# Side-chain replacements in a nanobody modelled against ribonuclease VapC

The target was ribonuclease VapC from an unclassified Bacteroidota organism.

Target sequence: METRRIADVFLDTGHVVALADPRDRHHAIAREWSEQGSRSQGQVVTTRAVLVEIGNILSSVKSRSFAAQYITAVERAPAFEVVPLSEKLFRRGFELFEEREDKAWGLTDCISFVAMRDRKLRDALSADGDFQQAGFNALLRS

Starting nanobody, numbered sequentially along the chain: QVQLQESGGGLVQAGGSLRLSCAASGNIYDLIYIGWYRQAPGKEREFVAAILLDFLKYYADSVKGRFTISRDNAKNTVYLQMNSLKPEDTAVYYCASGAGTYWGQGTQVTVSS

The two are predicted to dock like this:
């Protein structure tokens, strides 16, 4: 009898960018994690700020349809949880952004780090070194 | 433009199986996401399952483990294999694409006790 729960993970923009392009050097590992996630019972957590960033980065004529349809899946499937971008969450992310003058962390990443700490998440679907610098596991780098 | 045609609905006994098909044609950029939705009388339309690309598969909690979505790219057709059907699965089933812009006409699924 199995009682172990599969750990929840955070969805970062870099994972979605990697899925969008079969030539992306992280495409294969992003696909593997997505397929493994479809069989797991864990939640995939992200923020509204990440969804905005996905839409902005994948906004070209060739990529925007994928972005719109991916965001639709995230909003409709119960395996995903989208953390609202509340004033409190934004302010805390912005304070982290200001405080770490020694880092090149984007504001979206700072908001993500706050959300992850609040939810006690350790793992991120990301290839971004900033997640590792912040003390999280960047799963696409493994 | 996208055209979607559902088929495979019908009457089936509880515990039985059906396979729905969604034949799709049109602009390939609007066919990246194909989703199945259902609407029972007096209820709002609800998400059932979706496939994004050929490998990203998502399911509503009420159907997970019983329904399987798949895509045959050669036929440009998405399938919904529905096993262990329950009376609660009775609804009109729709396929949709293009972030919810394009919808088929629907196919009736009736599960009798």
């Amino acid at each position: 009898m199995e009682t172990r729960r599969i750990a929840d993970v955070f969805l970062d923009t870099g994972h979605v960018v990697a899925l969008a392009d079969p030539r992306d050097r992280h495409h294969a590992i992003a696909r593997e994690w997505s397929e493994q996630g479809s069989r797991s019972q864990g939640q995939v957590v992200t923020t509204r700020a990440v969804l905005v960033e996905i839409g902005n980065i994948l906004s070209s004529v060739k990529s925007r349809s994928f972005a719109a349809q991916y965001i639709t899946a995230v909003e409709r499937a119960p395996a995903f949880e989208v953390v609202p971008l509340s004033e409190k969450l934004f302010r805390r992310g912005f304070e982290l952004f200001e405080e770490r003058e020694d880092k090149a962390w984007g504001l979206t990443d700072c908001i993500s780090f706050v959300a992850m700490r609040d939810r006690k998440l350790r793992d991120a679907l990301s290839a971004d070194g900033d997640f590792q610098q912040a003390g999280f596991n960047a799963l696409l780098r493994s | 433009q996208v055209q979607l045609q559902e088929s495979g609905g019908g009457l089936v006994q509880a515990g039985g199986s059906l396979r729905l098909s969604c034949a799709a044609s049109g602009n390939i950029y609007d066919l990246i996401y194909i989703g199945w939705y259902r609407q029972a009388p007096g209820k709002e339309r609800e998400f059932v399952a979706a496939i994004l690309l050929d490998f990203l598969k998502y399911y509503a909690d009420s159907v997970k483990g019983r329904f399987t979505i798949s895509r045959d790219n050669a036929k440009n057709t998405v399938y919904l294999q529905m096993n262990s059907l329950k009376p609660e699965d009775t609804a009109v089933y729709y396929c949709a694409s293009g972030a919810g812009t394009y919808w088929g006409q629907g196919t009736q699924v009736t599960v009798s006790s």

All structures and binding effects here were computed rather than measured, and may be mistaken.

## 1. p.Leu31Pro/p.Tyr58Ile

Modelled with the target, the p.Leu31Pro/p.Tyr58Ile mutant seemed a far weaker binder than the reference (the best design so far, here the starting nanobody). In CDR1, Leu31 had only grazed target Gln69, while Tyr58 in CDR2 had rested against target Ala73, Ala77 and Phe80. The mutant could not be placed reliably, so neither replacement could be singled out.

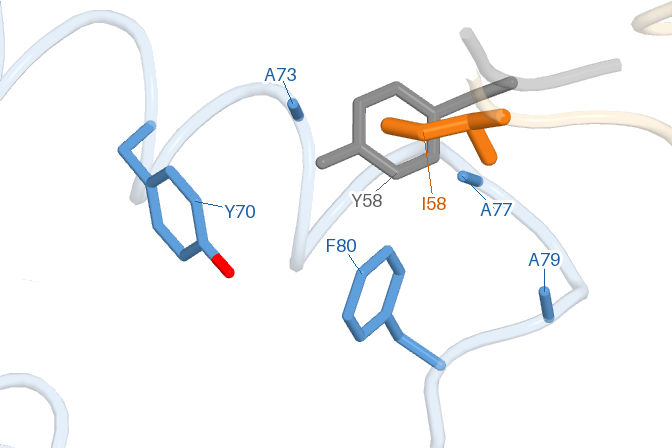
The p.Tyr58Ile site near target Ala73, Ala77 and Phe80, with the old side chain gray, the new one orange and target residues blue. Each close-up shows one of several predicted models, with close polar atoms joined by dashes; the description keeps to bonds found in a majority of the models.

## 2. p.Ala99Asp

Introduced alone, p.Ala99Asp was a large predicted setback for binding. Ala99 in CDR3 had lain against target Ala68, and the mutant had no dependable binding geometry. A carboxylate beside that methyl group may have lost water without finding a partner.

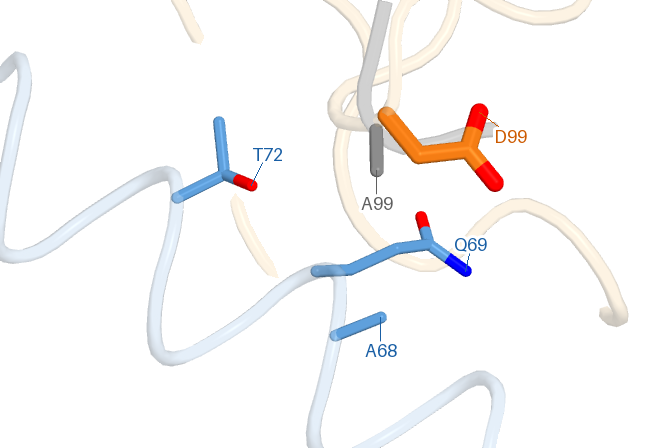
The p.Ala99Asp site with target Ala68, Gln69 and Thr72.

## 3. p.Asp54Asn/p.Leu56Ser

Together, p.Asp54Asn/p.Leu56Ser greatly weakened predicted binding. Within CDR2, Asp54 had made no lasting contact, whereas Leu56 had touched target Ser34. The mutant's placement was uncertain, and either the lost charge or the lost hydrophobic bulk could have mattered.

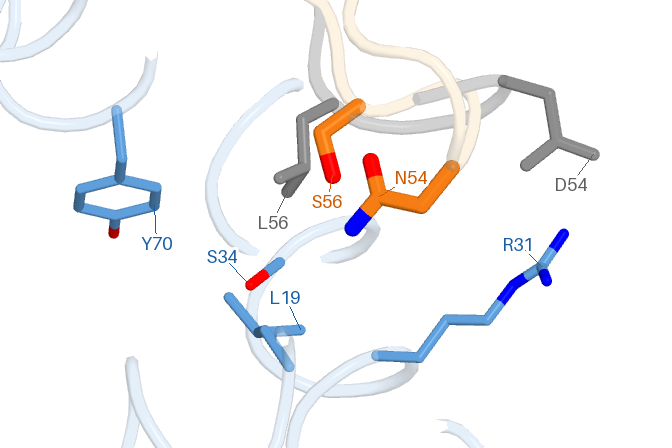
The p.Asp54Asn/p.Leu56Ser mutant laid onto the earlier pose, with target Leu19, Arg31, Ser34 and Tyr70.

## 4. p.Phe55Leu

Compared with the reference, the binder carrying p.Phe55Leu showed a large loss of predicted affinity. The Phe55 ring in CDR2 had lain across target Arg31 and Glu35, and no trustworthy complex emerged with leucine. A broad ring probably covered these long helical side chains better.

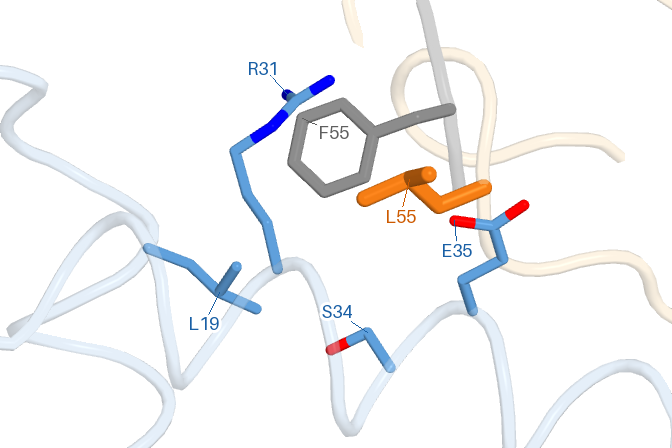
The p.Phe55Leu site with target Leu19, Arg31, Ser34 and Glu35.

## 5. p.Tyr29Asp

In the model, p.Tyr29Asp seemed to help binding greatly, and this mutant became the reference. Tyr29 in CDR1 had formed a backbone hydrogen bond to target Gln69. Asp29 made no persistent contact, but neighbouring Asp30 took over that bond. Binder Leu52 also reached target Ala73, and binder Leu56 reached target Glu35. The benefit therefore appeared indirect, perhaps from a better-seated loop.

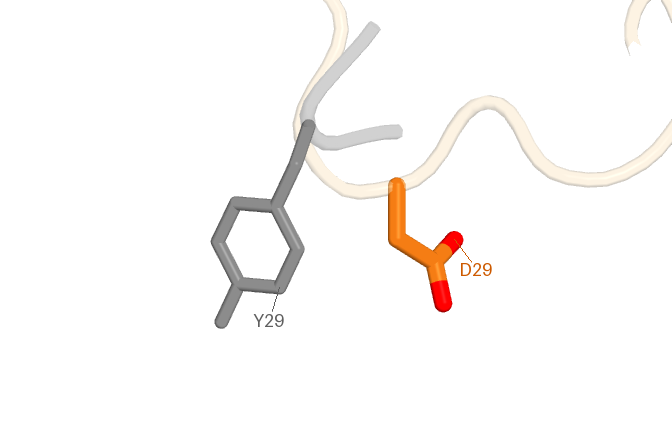
The p.Tyr29Asp site, with the old binder laid onto the new pose and no target residue close enough to be drawn.

## 6. p.Leu53Phe/p.Gly98Arg

The pair p.Leu53Phe/p.Gly98Arg left the predicted hold on the target much looser than that of the reference. Leu53 in CDR2 had spanned target Leu19 and Phe66, but phenylalanine kept only Phe66. In CDR3, Arg98 pressed against target Gln69, which glycine had merely brushed. Despite new contacts elsewhere, binder Tyr33 lost target Thr72 and binder Phe47 lost target Arg76, suggesting that added bulk disturbed the fit along that helix.

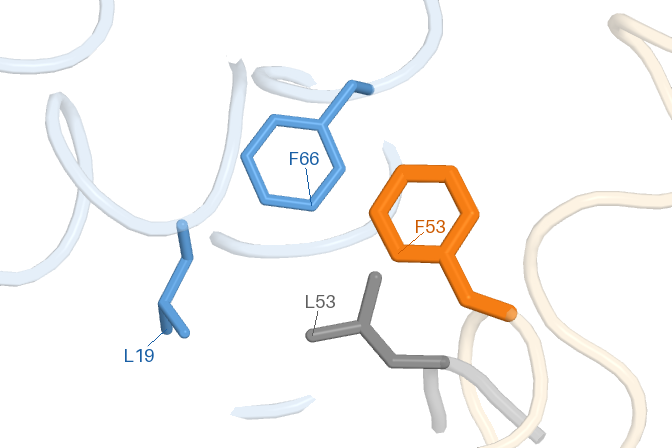
The p.Leu53Phe site with target Leu19 and Phe66.

## 7. p.Phe55Tyr/p.Leu56Ser

In the modelled complex, p.Phe55Tyr/p.Leu56Ser appeared to be a far weaker binder. Binder Phe55 and Leu56 had together covered target Arg31, Ser34, Glu35 and Ser38. With both positions more polar, no reliable arrangement was found. The recurrence of Ser56 cast suspicion on it, although it was never tested alone.

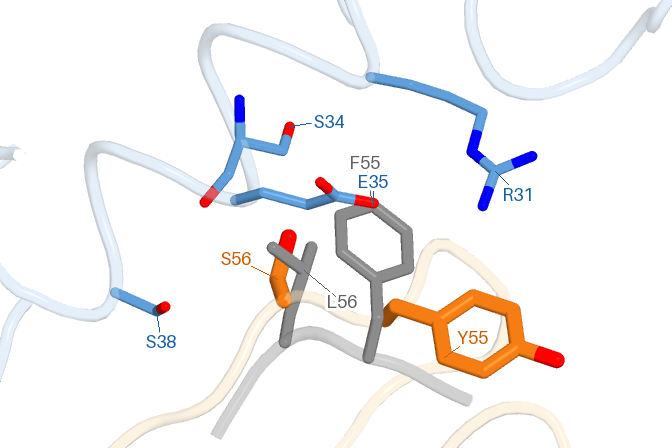
The p.Phe55Tyr/p.Leu56Ser sites with target Arg31, Ser34, Glu35 and Ser38.

## 8. p.Tyr58Leu

On its own, p.Tyr58Leu was a major setback for computed binding. Binder Tyr58 had by now reached target Ser38, Ala77, Ala79 and Phe80, of which leucine retained Ala77 and Phe80. Binder Lys57 gained a backbone hydrogen bond to target Ser38, but binder Leu56 lost target Glu35. In this setting, the shorter side chain apparently covered too little of the patch.

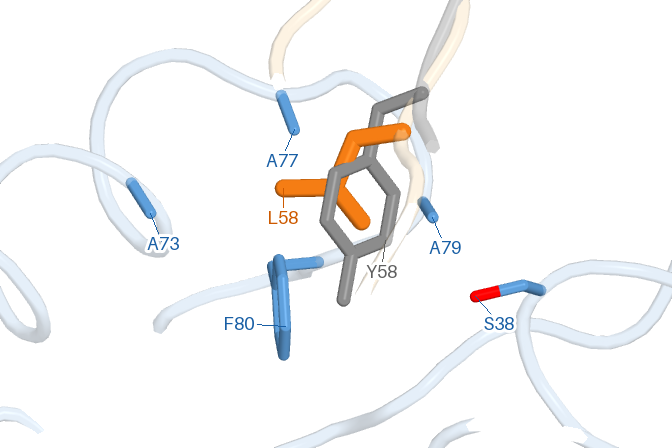
The p.Tyr58Leu site with target Ser38, Ala73, Ala77, Ala79 and Phe80.

## 9. p.Tyr33Ile/p.Leu56His

The combination p.Tyr33Ile/p.Leu56His sharply weakened predicted binding. Tyr33 in CDR1 had lain along target Gln69, Thr72 and Ala73, its backbone hydrogen-bonded to Gln69. Binder Leu56 had met target Ser34, Glu35 and Ser38. Contacts with separate helices were thus altered at once, and the mutant's position was too uncertain to distinguish their effects.

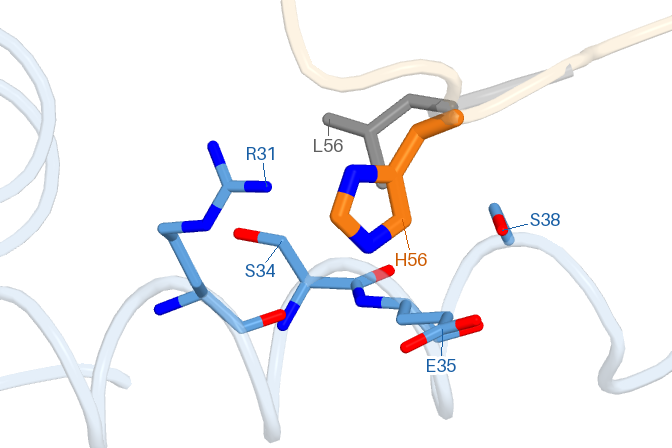
The p.Leu56His site, with the mutant laid onto the earlier pose beside target Arg31, Ser34, Glu35 and Ser38.

## 10. p.Phe55Trp/p.Gly100Leu

Relative to the reference, p.Phe55Trp/p.Gly100Leu showed essentially no change in predicted affinity and was not retained. Binder Trp55 kept target Arg31 and Glu35 and added Ser34. In CDR3, Leu100 lay against target Thr72 and Arg76, where glycine had only skimmed Arg76. However, framework Tyr37 lost its hydrogen bond to target Arg76, and binder Leu56 lost target Glu35. Gains and losses may have cancelled.

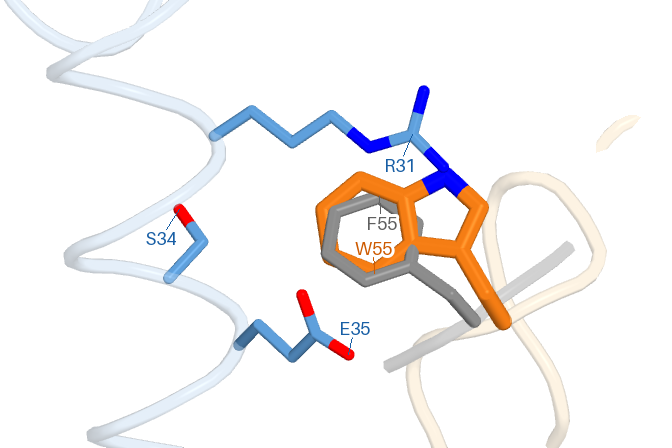
The p.Phe55Trp site with target Arg31, Ser34 and Glu35.

## 11. p.Leu53Arg/p.Tyr58Ile

By prediction, p.Leu53Arg/p.Tyr58Ile seemed to hurt binding. Binder Arg53 kept target Phe66 but not Leu19, and binder Ile58 touched target Ala73 and Ala77 without reaching Phe80. The nanobody shifted, its Tyr33 gaining a hydrogen bond to target Arg76 but leaving Thr72. Poorer hydrophobic coverage was a plausible cause, though it could not be assigned to one replacement.

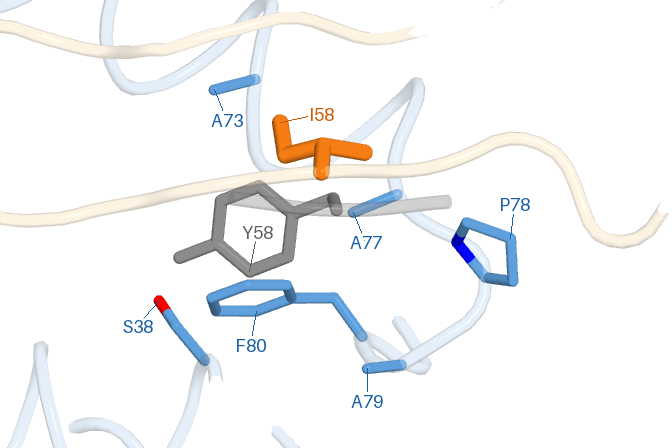
The p.Tyr58Ile site with target Ser38, Ala73, Ala77, Pro78, Ala79 and Phe80.

## 12. p.Phe55Leu

Now on the Asp29 background, p.Phe55Leu left the computed hold looser than that of the reference. Binder Leu55 still met target Glu35 but no longer Arg31. This supported the inference that an aromatic face, which can stack against arginine, suited the position.

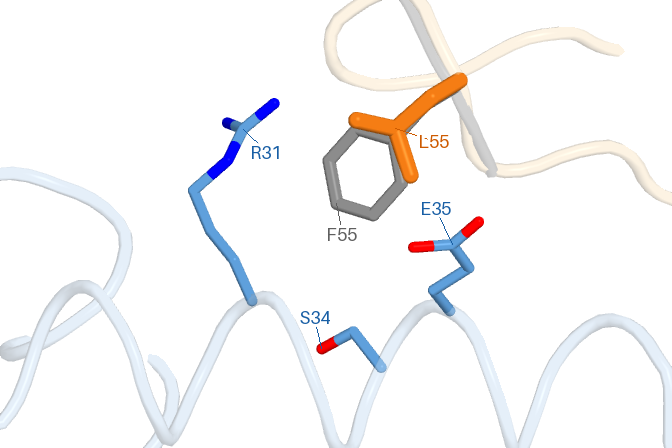
The p.Phe55Leu site with target Arg31, Ser34 and Glu35.

## 13. p.Ile28Pro/p.Tyr58Leu

Modelled with the target, p.Ile28Pro/p.Tyr58Leu seemed a stronger binder and became the reference. Neither isoleucine nor proline at CDR1 position 28 made steady contact. Binder Leu58 gave up target Ser38 and Ala79 but now touched Ala73 alongside Ala77 and Phe80. Binder Leu52 moved from target Ala73 to Phe66, binder Phe55 reached target Leu19, and the backbone bond to target Gln69 passed from Asp30 to Asp29.

Only Pro28 distinguished this mutant from mutant 8. Proline restricts the backbone, and may have shaped CDR1 so that Leu58 could fit differently.

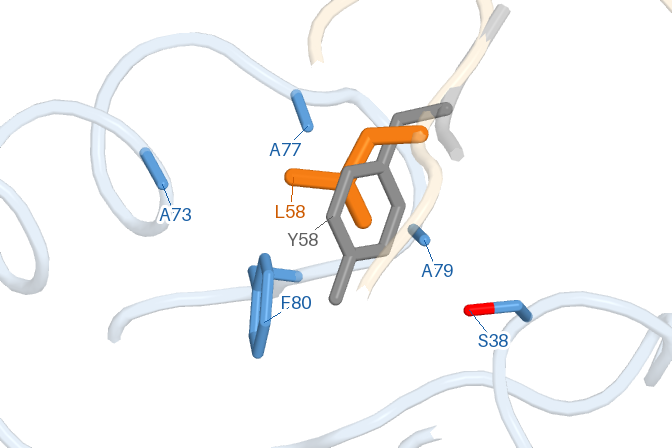
The p.Tyr58Leu site with target Ser38, Ala73, Ala77, Ala79 and Phe80.

## 14. p.Tyr33His/p.Gly100Ser

Introduced into the new reference, p.Tyr33His/p.Gly100Ser was a severe predicted setback. Binder His33 preserved the tyrosine's contacts with target Gln69, Thr72 and Ala73, and binder Ser100 added a hydrogen bond to target Arg76. These local contacts did not explain the result. More distant losses may have contributed: binder Leu52 left target Phe66, and binder Asp54 lost a salt bridge with target Arg31.

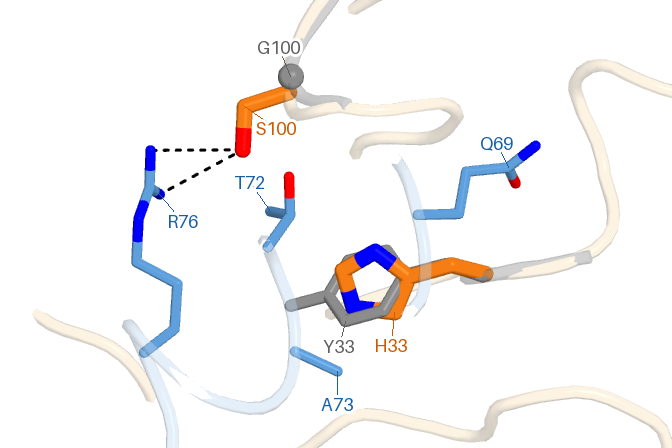
The p.Tyr33His/p.Gly100Ser sites with target Gln69, Thr72, Ala73 and Arg76.

## 15. p.Leu58Phe/p.Gly98Asp

The replacements p.Leu58Phe/p.Gly98Asp weakened modelled binding. Binder Phe58 met the same target residues as leucine, Ala73, Ala77 and Phe80, while binder Asp98 only grazed target Gln69. Although binder Leu56 gained contacts, Tyr33 lost target Thr72, Phe55 lost target Glu35, and Lys57 lost its backbone bond to target Ser38. Either the larger ring or the new charge could have unsettled the fit.

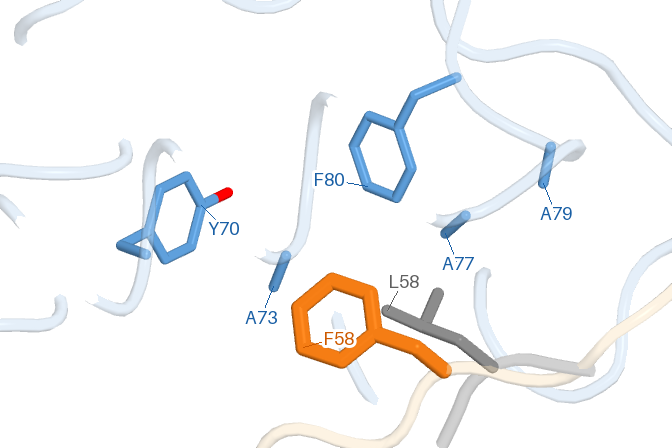
The p.Leu58Phe site with target Tyr70, Ala73, Ala77, Ala79 and Phe80.

## 16. p.Leu53Glu/p.Gly100Leu

Compared with the reference, p.Leu53Glu/p.Gly100Leu showed a gain in predicted affinity and was carried forward. Binder Leu53 by now only brushed target Phe66, as did glutamate, so little packing was sacrificed. Binder Leu100 again covered target Thr72 and Arg76 while the hydrogen bond from binder Tyr37 to Arg76 disappeared, and binder Phe55 gained target Phe66. The added nonpolar contact offered a plausible explanation, but Leu100 had also appeared in a neutral pair and could not be credited alone.

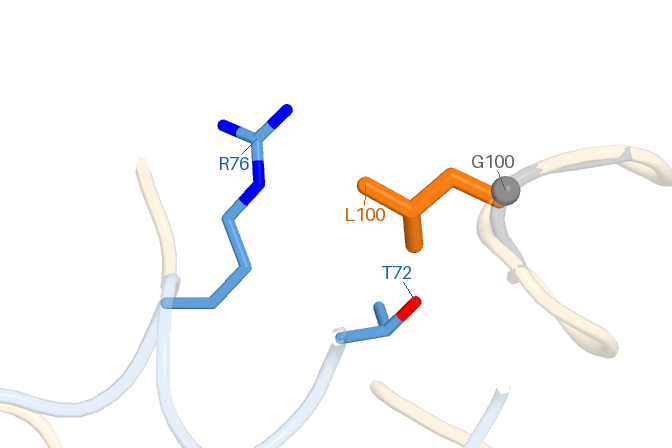
The p.Gly100Leu site with target Thr72 and Arg76.

## 17. p.Ala99Ser

In the calculations, p.Ala99Ser seemed binding-neutral, and the reference was kept. Both binder side chains made only glancing contact with target Ala68, Gln69 and Thr72. A small, uncharged residue apparently fitted where aspartate, on an earlier background, had not.

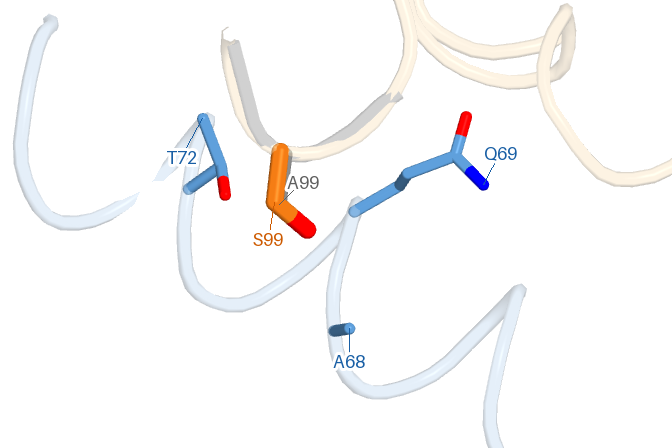
The p.Ala99Ser site with target Ala68, Gln69 and Thr72.

## 18. p.Tyr33Ile/p.Leu58Val

Finally, p.Tyr33Ile/p.Leu58Val left the predicted hold looser than that of the reference. Binder Ile33 preserved its interactions with target Gln69 but lost Thr72 and Ala73, and binder Val58 also fell short of Ala73. Binder Leu100 lost target Arg76. New hydrogen bonds to target Ser65 and a salt bridge from binder Glu53 to target Arg31 apparently did not compensate for the thinner packing.

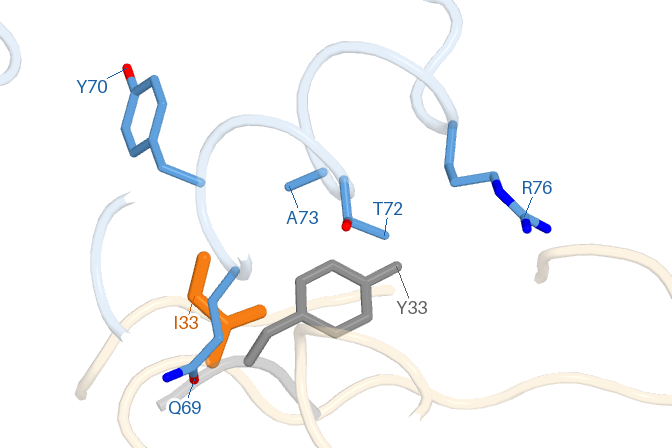
The p.Tyr33Ile site with target Gln69, Tyr70, Thr72, Ala73 and Arg76.

## The resulting design

The best design was mutant 16, carrying p.Ile28Pro/p.Tyr29Asp/p.Leu53Glu/p.Tyr58Leu/p.Gly100Leu. Its interface was modelled with confidence, and it was predicted to bind far better than the starting nanobody.

Final sequence: QVQLQESGGGLVQAGGSLRLSCAASGNPDDLIYIGWYRQAPGKEREFVAAILEDFLKLYADSVKGRFTISRDNAKNTVYLQMNSLKPEDTAVYYCASGALTYWGQGTQVTVSS

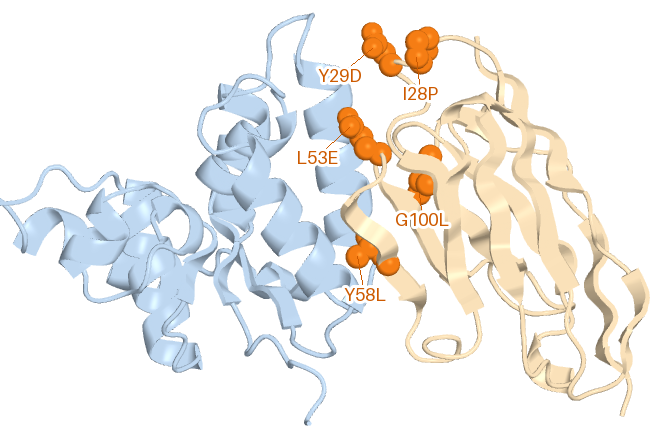
The final complex, with the target pale blue, the binder pale orange and the side chains that differ from the start as orange spheres.

## What the predictions favored

The predictions favored broad coverage of the target helix running from Ser65 to Arg76. Binder Asp29, Ile32 and Tyr33 made backbone hydrogen bonds to target Gln69, and the Tyr33 ring extended over Thr72 and Ala73. Binder Leu52 met target Phe66 and Tyr70, Leu100 covered target Thr72 and Arg76, and framework Phe47 lay across target Arg76, Ala77 and Pro78.

Binder position 58 called for a hydrophobic side chain against target Ala73, Ala77 and Phe80, with leucine favored only alongside Pro28. Position 55 suited an aromatic ring over target Arg31 and Glu35, flanked by the salt bridge from Asp54 to target Arg31 and the backbone bond from Lys57 to target Ser38. Position 99 tolerated small, uncharged residues. Positions 28 and 29 seemed to matter through loop shape more than side-chain contact.

The clearest replacements to avoid were leucine at binder position 55 and aspartate at 99. Changes to Tyr33, Leu56 or Gly98, phenylalanine or arginine at 53, and isoleucine or valine at 58 were also disfavored, though only ever tested in pairs. Added hydrogen bonds and salt bridges did not reliably improve predicted binding when packing was lost elsewhere.